The target was a PadR family transcriptional regulator from Vibrio.

Target sequence: MEINNQLKSILFFELNESNRPLHGYELLKRIAAKGIRYSHQQIYRDLNKMNLIVEIEPIVGKPDRKLYKLPKFEDFEIDSKFLSVDVILAYPHKFLINQKLNEIQASIDVIEQNENTNAVAVSNYQLAILTAQKHHLTAAL

Starting binder sequence: SEEEAEELLYELELLRDEEEEEAGGDEEQAEAEEEEEFLDFIEEELANPGTTASERRFARRQRRYLLKKRRRRASQ

In silico complex, binder last:
Amino acid sequence: MEINNQLKSILFFELNESNRPLHGYELLKRIAAKGIRYSHQQIYRDLNKMNLIVEIEPIVGKPDRKLYKLPKFEDFEIDSKFLSVDVILAYPHKFLINQKLNEIQASIDVIEQNENTNAVAVSNYQLAILTAQKHHLTAAL
Amino acid sequence: SEEEAEELLYELELLRDEEEEEAGGDEEQAEAEEEEEFLDFIEEELANPGTTASERRFARRQRRYLLKKRRRRASQ
Repeated sequence: MEINNQLKSILFFELNESNRPLHGYELLKRIAAKGIRYSHQQIYRDLNKMNLIVEIEPIVGKPDRKLYKLPKFEDFEIDSKFLSVDVILAYPHKFLINQKLNEIQASIDVIEQNENTNAVAVSNYQLAILTAQKHHLTAAL
Repeated sequence: SEEEAEELLYELELLRDEEEEEAGGDEEQAEAEEEEEFLDFIEEELANPGTTASERRFARRQRRYLLKKRRRRASQ
């Protein structure tokens, strides 16, 4: 399964944490409980693109109920470059934390190598953000 | 404020929905069916005495948004 954006990665994490198939509302609620905001429409659009197992429960006189689960025999590949630091902190998998730390250190190195005399305030702000991100991700290991 | 953030979130969702509605009638019907099924699940959760106050607040916000979408769709 190709996972190529942040929301699909979050949906994968929630479905992987669950021991049962989940309804789209349950996914929306779980994601919101992590402090992450998406609409129901964004969630359903990405669910429909992920090639998930869909259990359909027909209910007489009501719309069919859809429950989603991961296929057991597919490899999933998550890339930290699609994920913000706050999402990685909400789903603190060590391999993602280490990948993101490498990305952050590379960004720090680039800023420090470019001796920027005319944009010191911008560089100091960017370094402060990256340093705080590095600190919080390191603490989550 | 939290109220201002909630209103902005609803406004952003509405703008995204409007852009997608131009995609076609079949997609609009499928979205309406998904929304009705979503609302049915929400009503079941609100009827459940085990649902916490925080979960009820979240469910009512989602219901309010979806009912506004239904009303807007019916006025087209």

All structures described here, and all gains, losses and ties in binding, were computational estimates rather than measurements.

The first step made the edit E20M in helix 1 of the binder, where the glutamate had no lasting contact with the target. Per the model, E20M probably did not alter affinity. The methionine found no partner either, so the added hydrophobic surface apparently had nothing to cover. The starting design remained the running best.

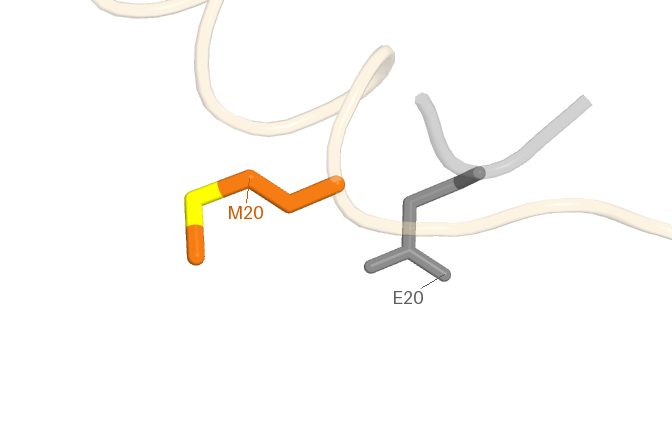
E20M, with the old binder laid onto the new pose, the old side chain gray and the new one orange; target residues, blue in these close-ups, are too distant to be drawn. Throughout, dashed lines are the polar contacts of just the one model drawn; some don't hold up in repeat predictions, and the text doesn't count them.

The second step combined F41L in helix 2 with Y65F in helix 3. Binder F41 had rested against target H23, Y25, E26 and R65, and binder Y65 against target H40. In this variant, the predicted association was about as strong as in the running best, and neither edit was kept. L41 retained all its predecessor's partners except E26, while F65 had no stable contact. An aromatic ring seemed dispensable at position 41.

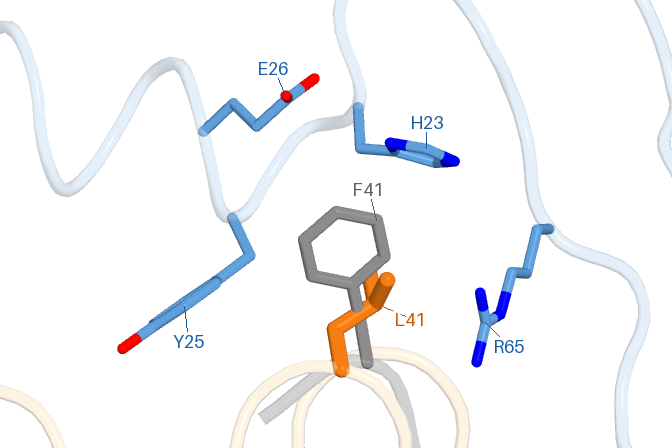
F41L with target H23, Y25, E26 and R65.

The third step replaced the same phenylalanine through F41M and added A59S in helix 3, where the alanine had only grazed target Y25. With these edits, the binder was expected to bind much as before, and they were set aside. M41 lay against target H23, Y25 and R65, and S59 formed a hydrogen bond to Y25. Methionine, like leucine, appeared able to fill the site, and the new hydrogen bond came with no net gain.

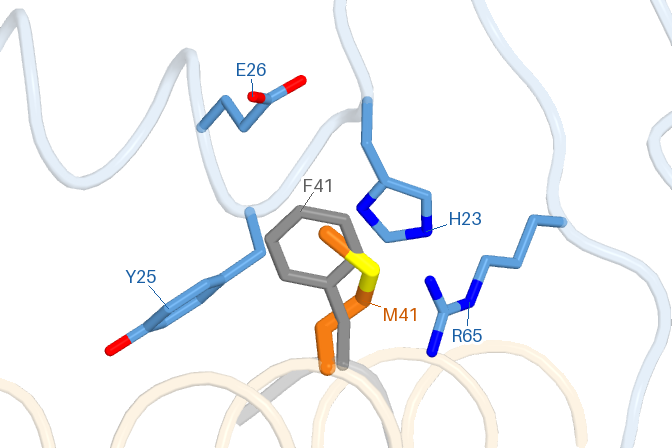
F41M with target H23, Y25, E26 and R65.

The fourth step paired F41V with F58I. Besides the contacts of F41, this involved those of binder F58, which spread from helix 3 across Y25, L28, K29 and A32 on a target helix. The predicted outcome was a far looser binder than the running best, and the pair was dropped. V41 still reached target H23, Y25 and R65, but I58 only brushed Y25 and L28. A shorter, branched side chain probably could not cover the patch that the ring had covered, although the small valine may have shared the blame.

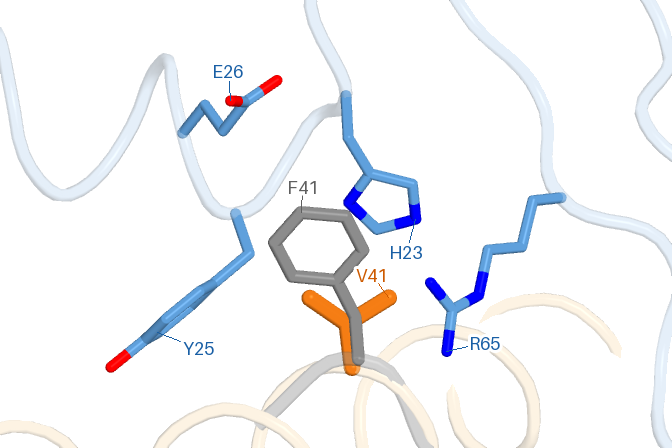
F41V with target H23, Y25, E26 and R65.

The fifth step made E13L in helix 1, at a glutamate without a persistent target contact. The binder carrying E13L outperformed the running best in predicted binding and took its place. L13 settled against the target loop of R37, Y38 and S39. Nearby, binder E6 gained a salt bridge to target R37, and binder D17 gained hydrogen bonds with target S39 and Q41, although helix 2 lost polar contacts from E31 and D40. Leucine is easier to bury than a carboxylate, and it probably helped draw helix 1 into the interface.

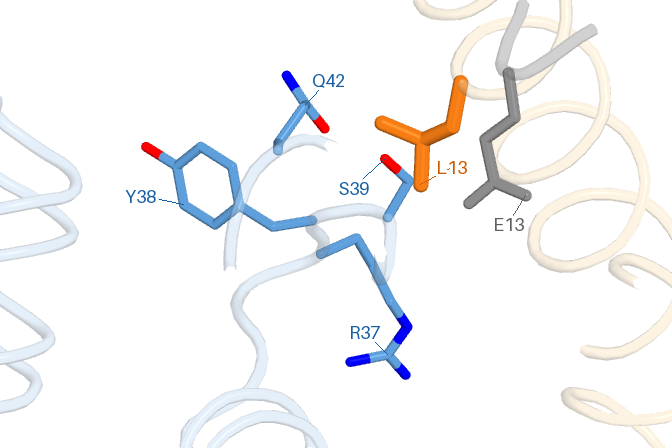
E13L with target R37, Y38, S39 and Q42.

The sixth step introduced F38V in helix 2 and Q62L in helix 3. In the running best, binder F38 touched target Y25, H40 and Y44, and binder Q62 touched target Y25 and L28. Set against that design, the variant had inferior predicted binding and was discarded. V38 no longer reached H40, while L62 lay against Y25 and H40. Valine plausibly underfilled the space among these aromatic target residues, but the effects of the two edits could not be separated.

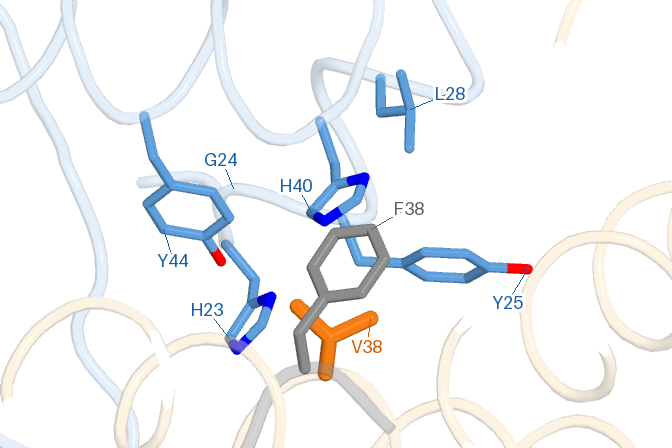
F38V with target H23, G24, Y25, L28, H40 and Y44.

The seventh step made A30Q and E37Y, both in helix 2. Binder A30 had no regular partner, whereas E37 lay against target H23 and R65, with a hydrogen bond to the former and a salt bridge to the latter. Per the model, the pair probably lowered affinity sharply, and it was not kept. Q30 just skimmed target N48, and Y37 touched only target P63. A bulky, neutral ring may have been a poor substitute for an acid beside this basic part of the target, though the glutamine could also have contributed.

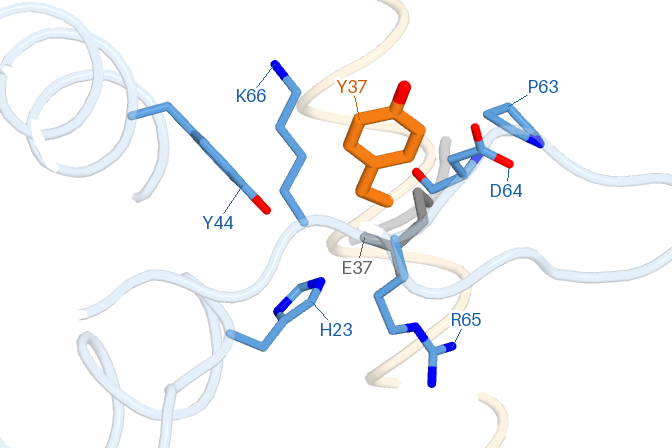
E37Y with target H23, Y44, P63, D64, R65 and K66.

The eighth step shortened two helix 2 acids through E33D and E34D. Binder E33 had touched target P63, while E34 rested on target Y44, hydrogen-bonded to N48 and formed a salt bridge with K66. In this variant, computed binding was about as strong as in the running best, which stayed unchanged. D33 still met P63, and D34 kept Y44 and K66 but lost N48. Preserving the charge seemed to be enough.

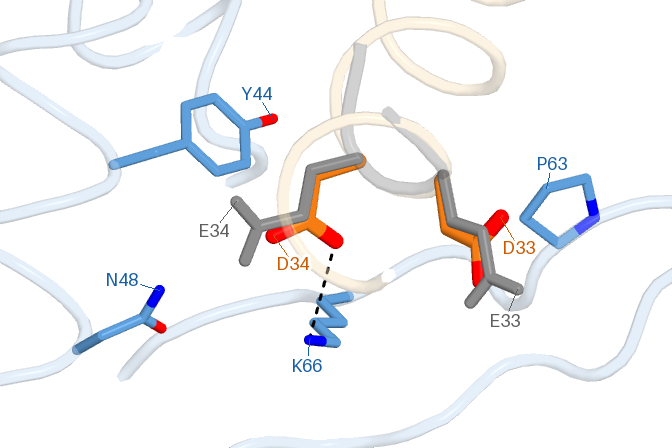
E34D and E33D with target Y44, N48, P63 and K66.

The ninth step removed two charges from helix 2 with E36Q and D40M. Binder E36 had contacted target P63, and D40 had lain against target K62 in a salt bridge. With these edits, the binder was predicted to bind about as avidly as before, and neither was adopted. Q36 stayed on P63, and M40 leaned on K62 without the ionic pairing. That bridge to a target loop may have been worth little, or contact with methionine may have made up for it.

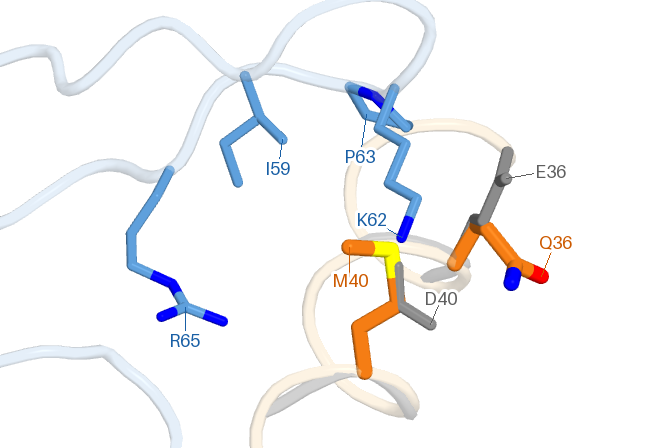
D40M and E36Q with target I59, K62, P63 and R65.

The tenth step combined E33L, at the binder glutamate touching target P63, with F58M, at the ring covering target Y25, L28, K29 and A32. The modelled result was a looser binder than the running best, so the edits were abandoned. L33 made no sustained contact, and M58 kept L28, K29 and A32 but lost Y25. As with isoleucine, a nonaromatic residue at position 58 covered less of the patch. This suggested a need for the broad ring, although neither replacement was tested alone.

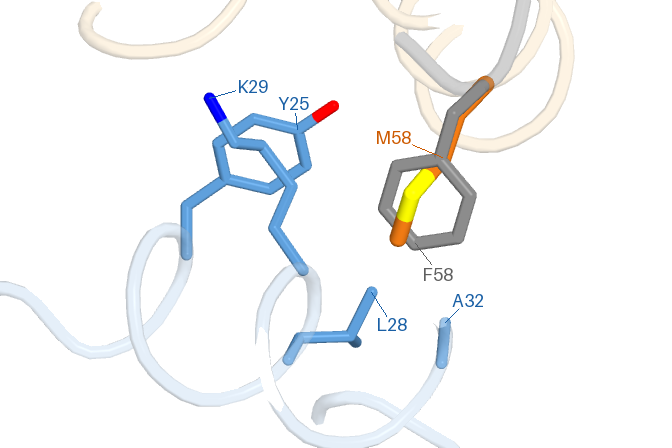
F58M with target Y25, L28, K29 and A32.

The eleventh step made E6R and L13Y in helix 1. Binder E6 had formed a salt bridge with target R37, and L13 had nestled against target R37, Y38 and S39. The binder carrying both edits underperformed the running best in predicted binding and was not carried forward. R6 made a hydrogen bond to R37 involving the backbone, while Y13 touched R37 and Y38 and hydrogen-bonded to target Q42. Binder D17 lost its hold on target Q41. Placing a positive charge beside R37 may have been costly, or the larger tyrosine may have shifted the helix.

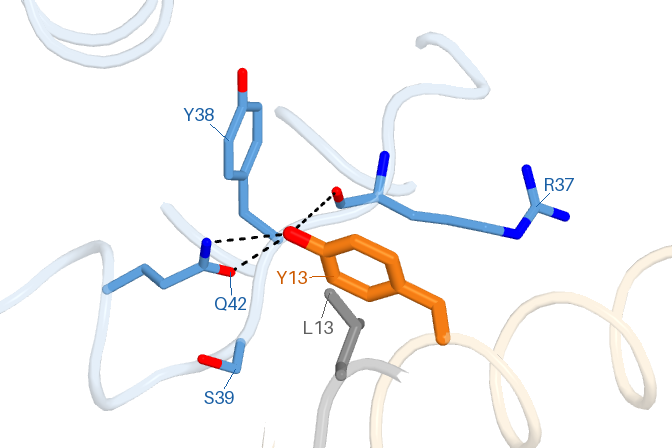
L13Y with target R37, Y38, S39 and Q42.

The twelfth step made I42A alone, in helix 2, where the isoleucine lay against target Y25. Compared with the running best, the variant was computed to bind less well, and isoleucine was retained. A42 still touched Y25, so the identity of its partner did not explain the decline. A methyl group probably buried less of the tyrosine ring, and it may have given less support to neighboring binder side chains.

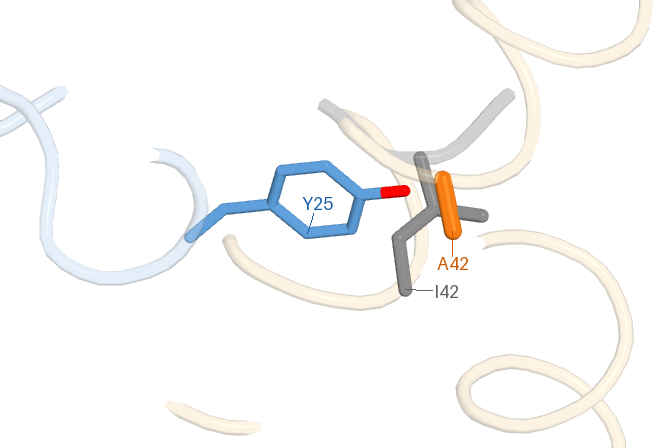
I42A with target Y25.

The thirteenth step tested E34D by itself, at the binder glutamate that engaged target Y44, N48 and K66. Per the model, E34D probably left affinity unchanged, and it was not adopted. Aspartate again kept the contact with Y44 and the salt bridge to K66 while giving up the hydrogen bond to N48, which therefore appeared to matter little.

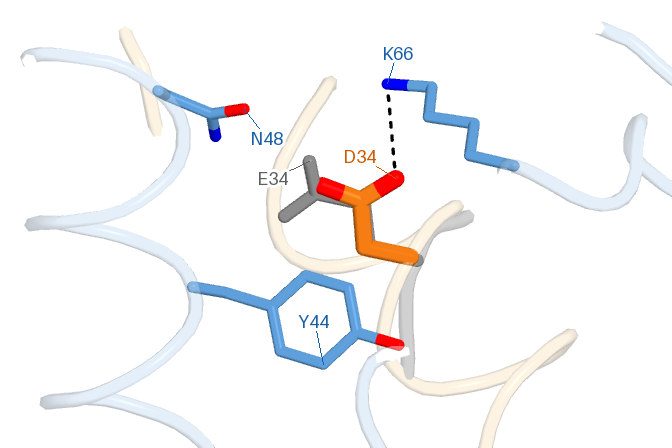
E34D with target Y44, N48 and K66.

The fourteenth step joined I42P to Q62R. Binder I42 and Q62 had both touched target Y25, and Q62 had also reached target L28. In this variant, predicted binding was far weaker than in the running best, and both edits were rejected. The complex could not be modelled with confidence, so no new contacts could be assigned. Proline lacks the backbone NH that a helix needs and may have distorted helix 2, while arginine may have brought a poorly accommodated charge to a largely hydrophobic patch.

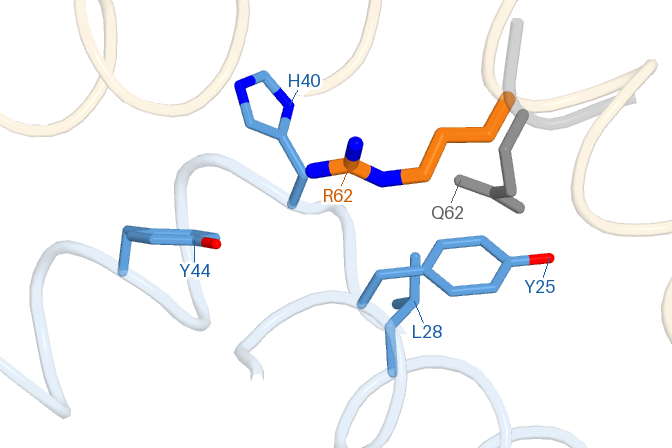
Q62R, with the variant laid onto the earlier design's pose, beside target Y25, L28, H40 and Y44.

The fifteenth step made E55F in helix 3, where the glutamate formed a salt bridge with target K29. With E55F, the binder was expected to bind much less avidly, and the edit was dropped. F55 lay against K29 but could not complement its charge. The missing bridge was a likely contributor, though perhaps not the whole cause, since it had also vanished in the second step without a net penalty. The bulk of the ring may have mattered too.

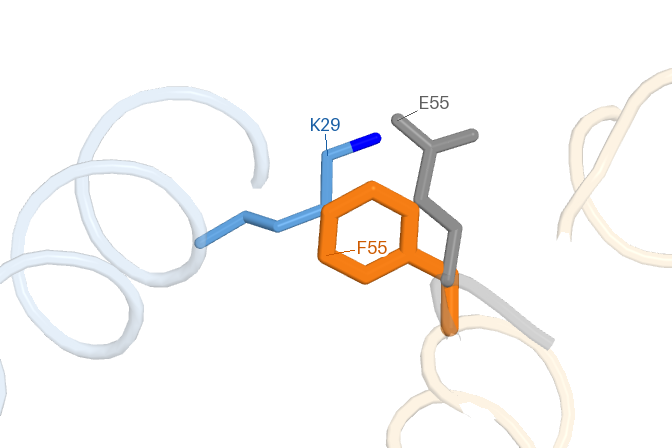
E55F with target K29.

The sixteenth step paired E45D in helix 2 with Y65F in helix 3. Binder E45 had touched target Y25 and formed a salt bridge with target K29, while binder Y65 had no consistent contact in the running best. The prediction was a tighter binder, and this variant became the running best. D45 kept both interactions and added a hydrogen bond to Y25, and F65 settled against target S39 and H40. Binder E37 lost its contact with target H23 and its bridge to R65 but gained a hydrogen bond to the K66 backbone.

The shorter acid may have suited the space beside Y25 and K29, and removing the tyrosine hydroxyl may have eased the approach to H40. Neither edit could be credited alone, and Y65F had earlier accompanied F41L without benefit.

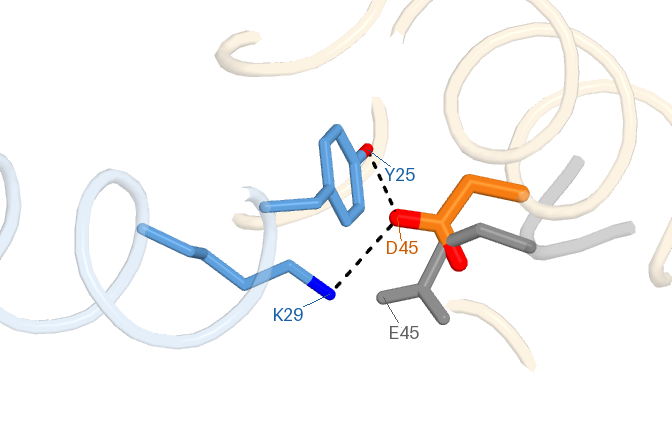
E45D with target Y25 and K29.

The seventeenth step applied E18D and E34D to this new design. Binder E18, in helix 1, had no fixed partner, and E34 still engaged target Y44, N48 and K66. The binder carrying the pair matched the running best in predicted binding and did not replace it. D18 remained unengaged, and this time D34 kept all the glutamate's partners. Position 34 again seemed to accept either acid.

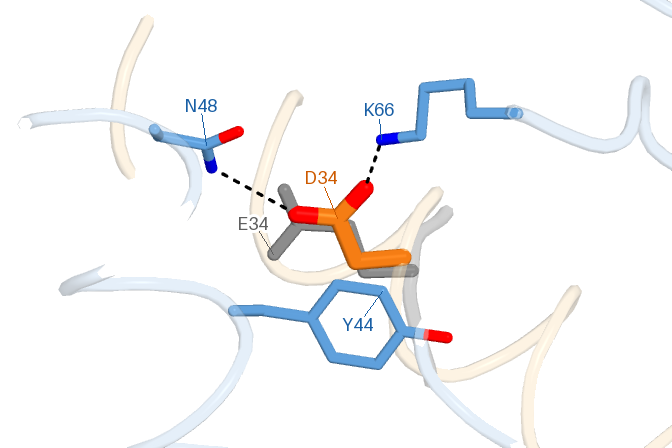
E34D with target Y44, N48 and K66.

The eighteenth step made E55F in the current running best, where binder E55 both lay against target K29 and paired with its charge. Set against that design, the variant showed greatly inferior predicted binding and was discarded. F55 touched target K29 and A33, but the salt bridge was gone, and binder D17 lost contact with target Q41. A large decline in two backgrounds suggested that nonpolar contact could not replace the acid here.

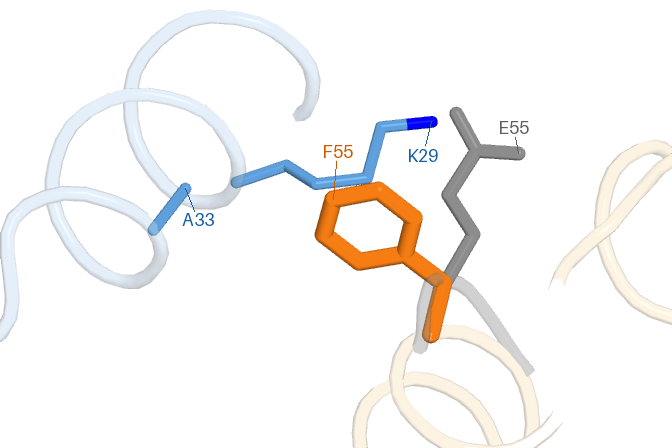
E55F with target K29 and A33.

The nineteenth step made E21T in helix 1, where the glutamate had rested against target Q41. Per the model, E21T probably had no appreciable effect on affinity, and it was not kept. T21 formed a hydrogen bond to Q41, an exchange of one modest contact for another that apparently came out even.

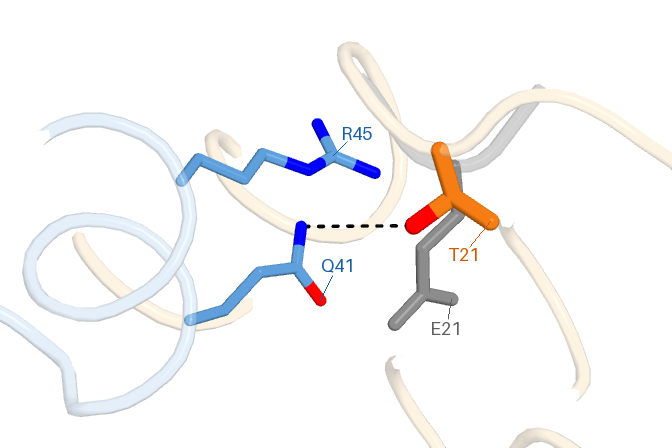
E21T with target Q41 and R45.

The best design overall was that of the sixteenth step, carrying E13L, E45D and Y65F. It was predicted to bind better than the starting design, and its interface was modelled with confidence.

Final binder sequence: SEEEAEELLYELLLLRDEEEEEAGGDEEQAEAEEEEEFLDFIEEDLANPGTTASERRFARRQRRFLLKKRRRRASQ

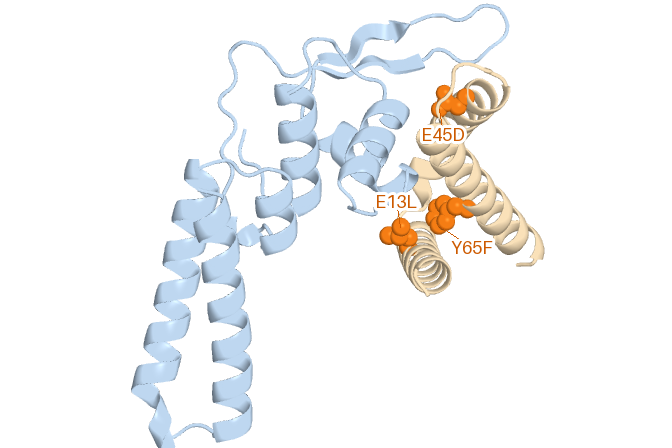
The whole final complex, with the target pale blue, the binder pale orange and the side chains that differ from the start as orange spheres.

The predictions favored a binder that covered target Y25, L28, H40 and Y44 with substantial hydrophobic side chains: phenylalanine at binder positions 38 and 58 and isoleucine at 42. Only the preference at 42 rested on a single edit. Position 41 appeared to accept phenylalanine, leucine or methionine. Leucine at 13 extended the interface to the target loop around R37 and Y38, and phenylalanine at 65, against target S39 and H40, was favored in company with aspartate at 45.

Around this core, the predictions favored acids facing the target's basic residues. Glutamate at binder position 55, opposite target K29, had the clearest support, with aspartate at 45 sharing that lysine. More tentatively, they favored glutamate at 6 near target R37 and at 37 near target R65 and K66. Either acid served at 34, and binder positions 18, 20, 21, 36 and 40 tolerated the edits tried. The changes to avoid, on these estimates, were shrinking the core side chains, putting aromatic rings in place of the acids at 37 and 55, combining arginine at 6 with tyrosine at 13, and combining proline within helix 2 with arginine at 62.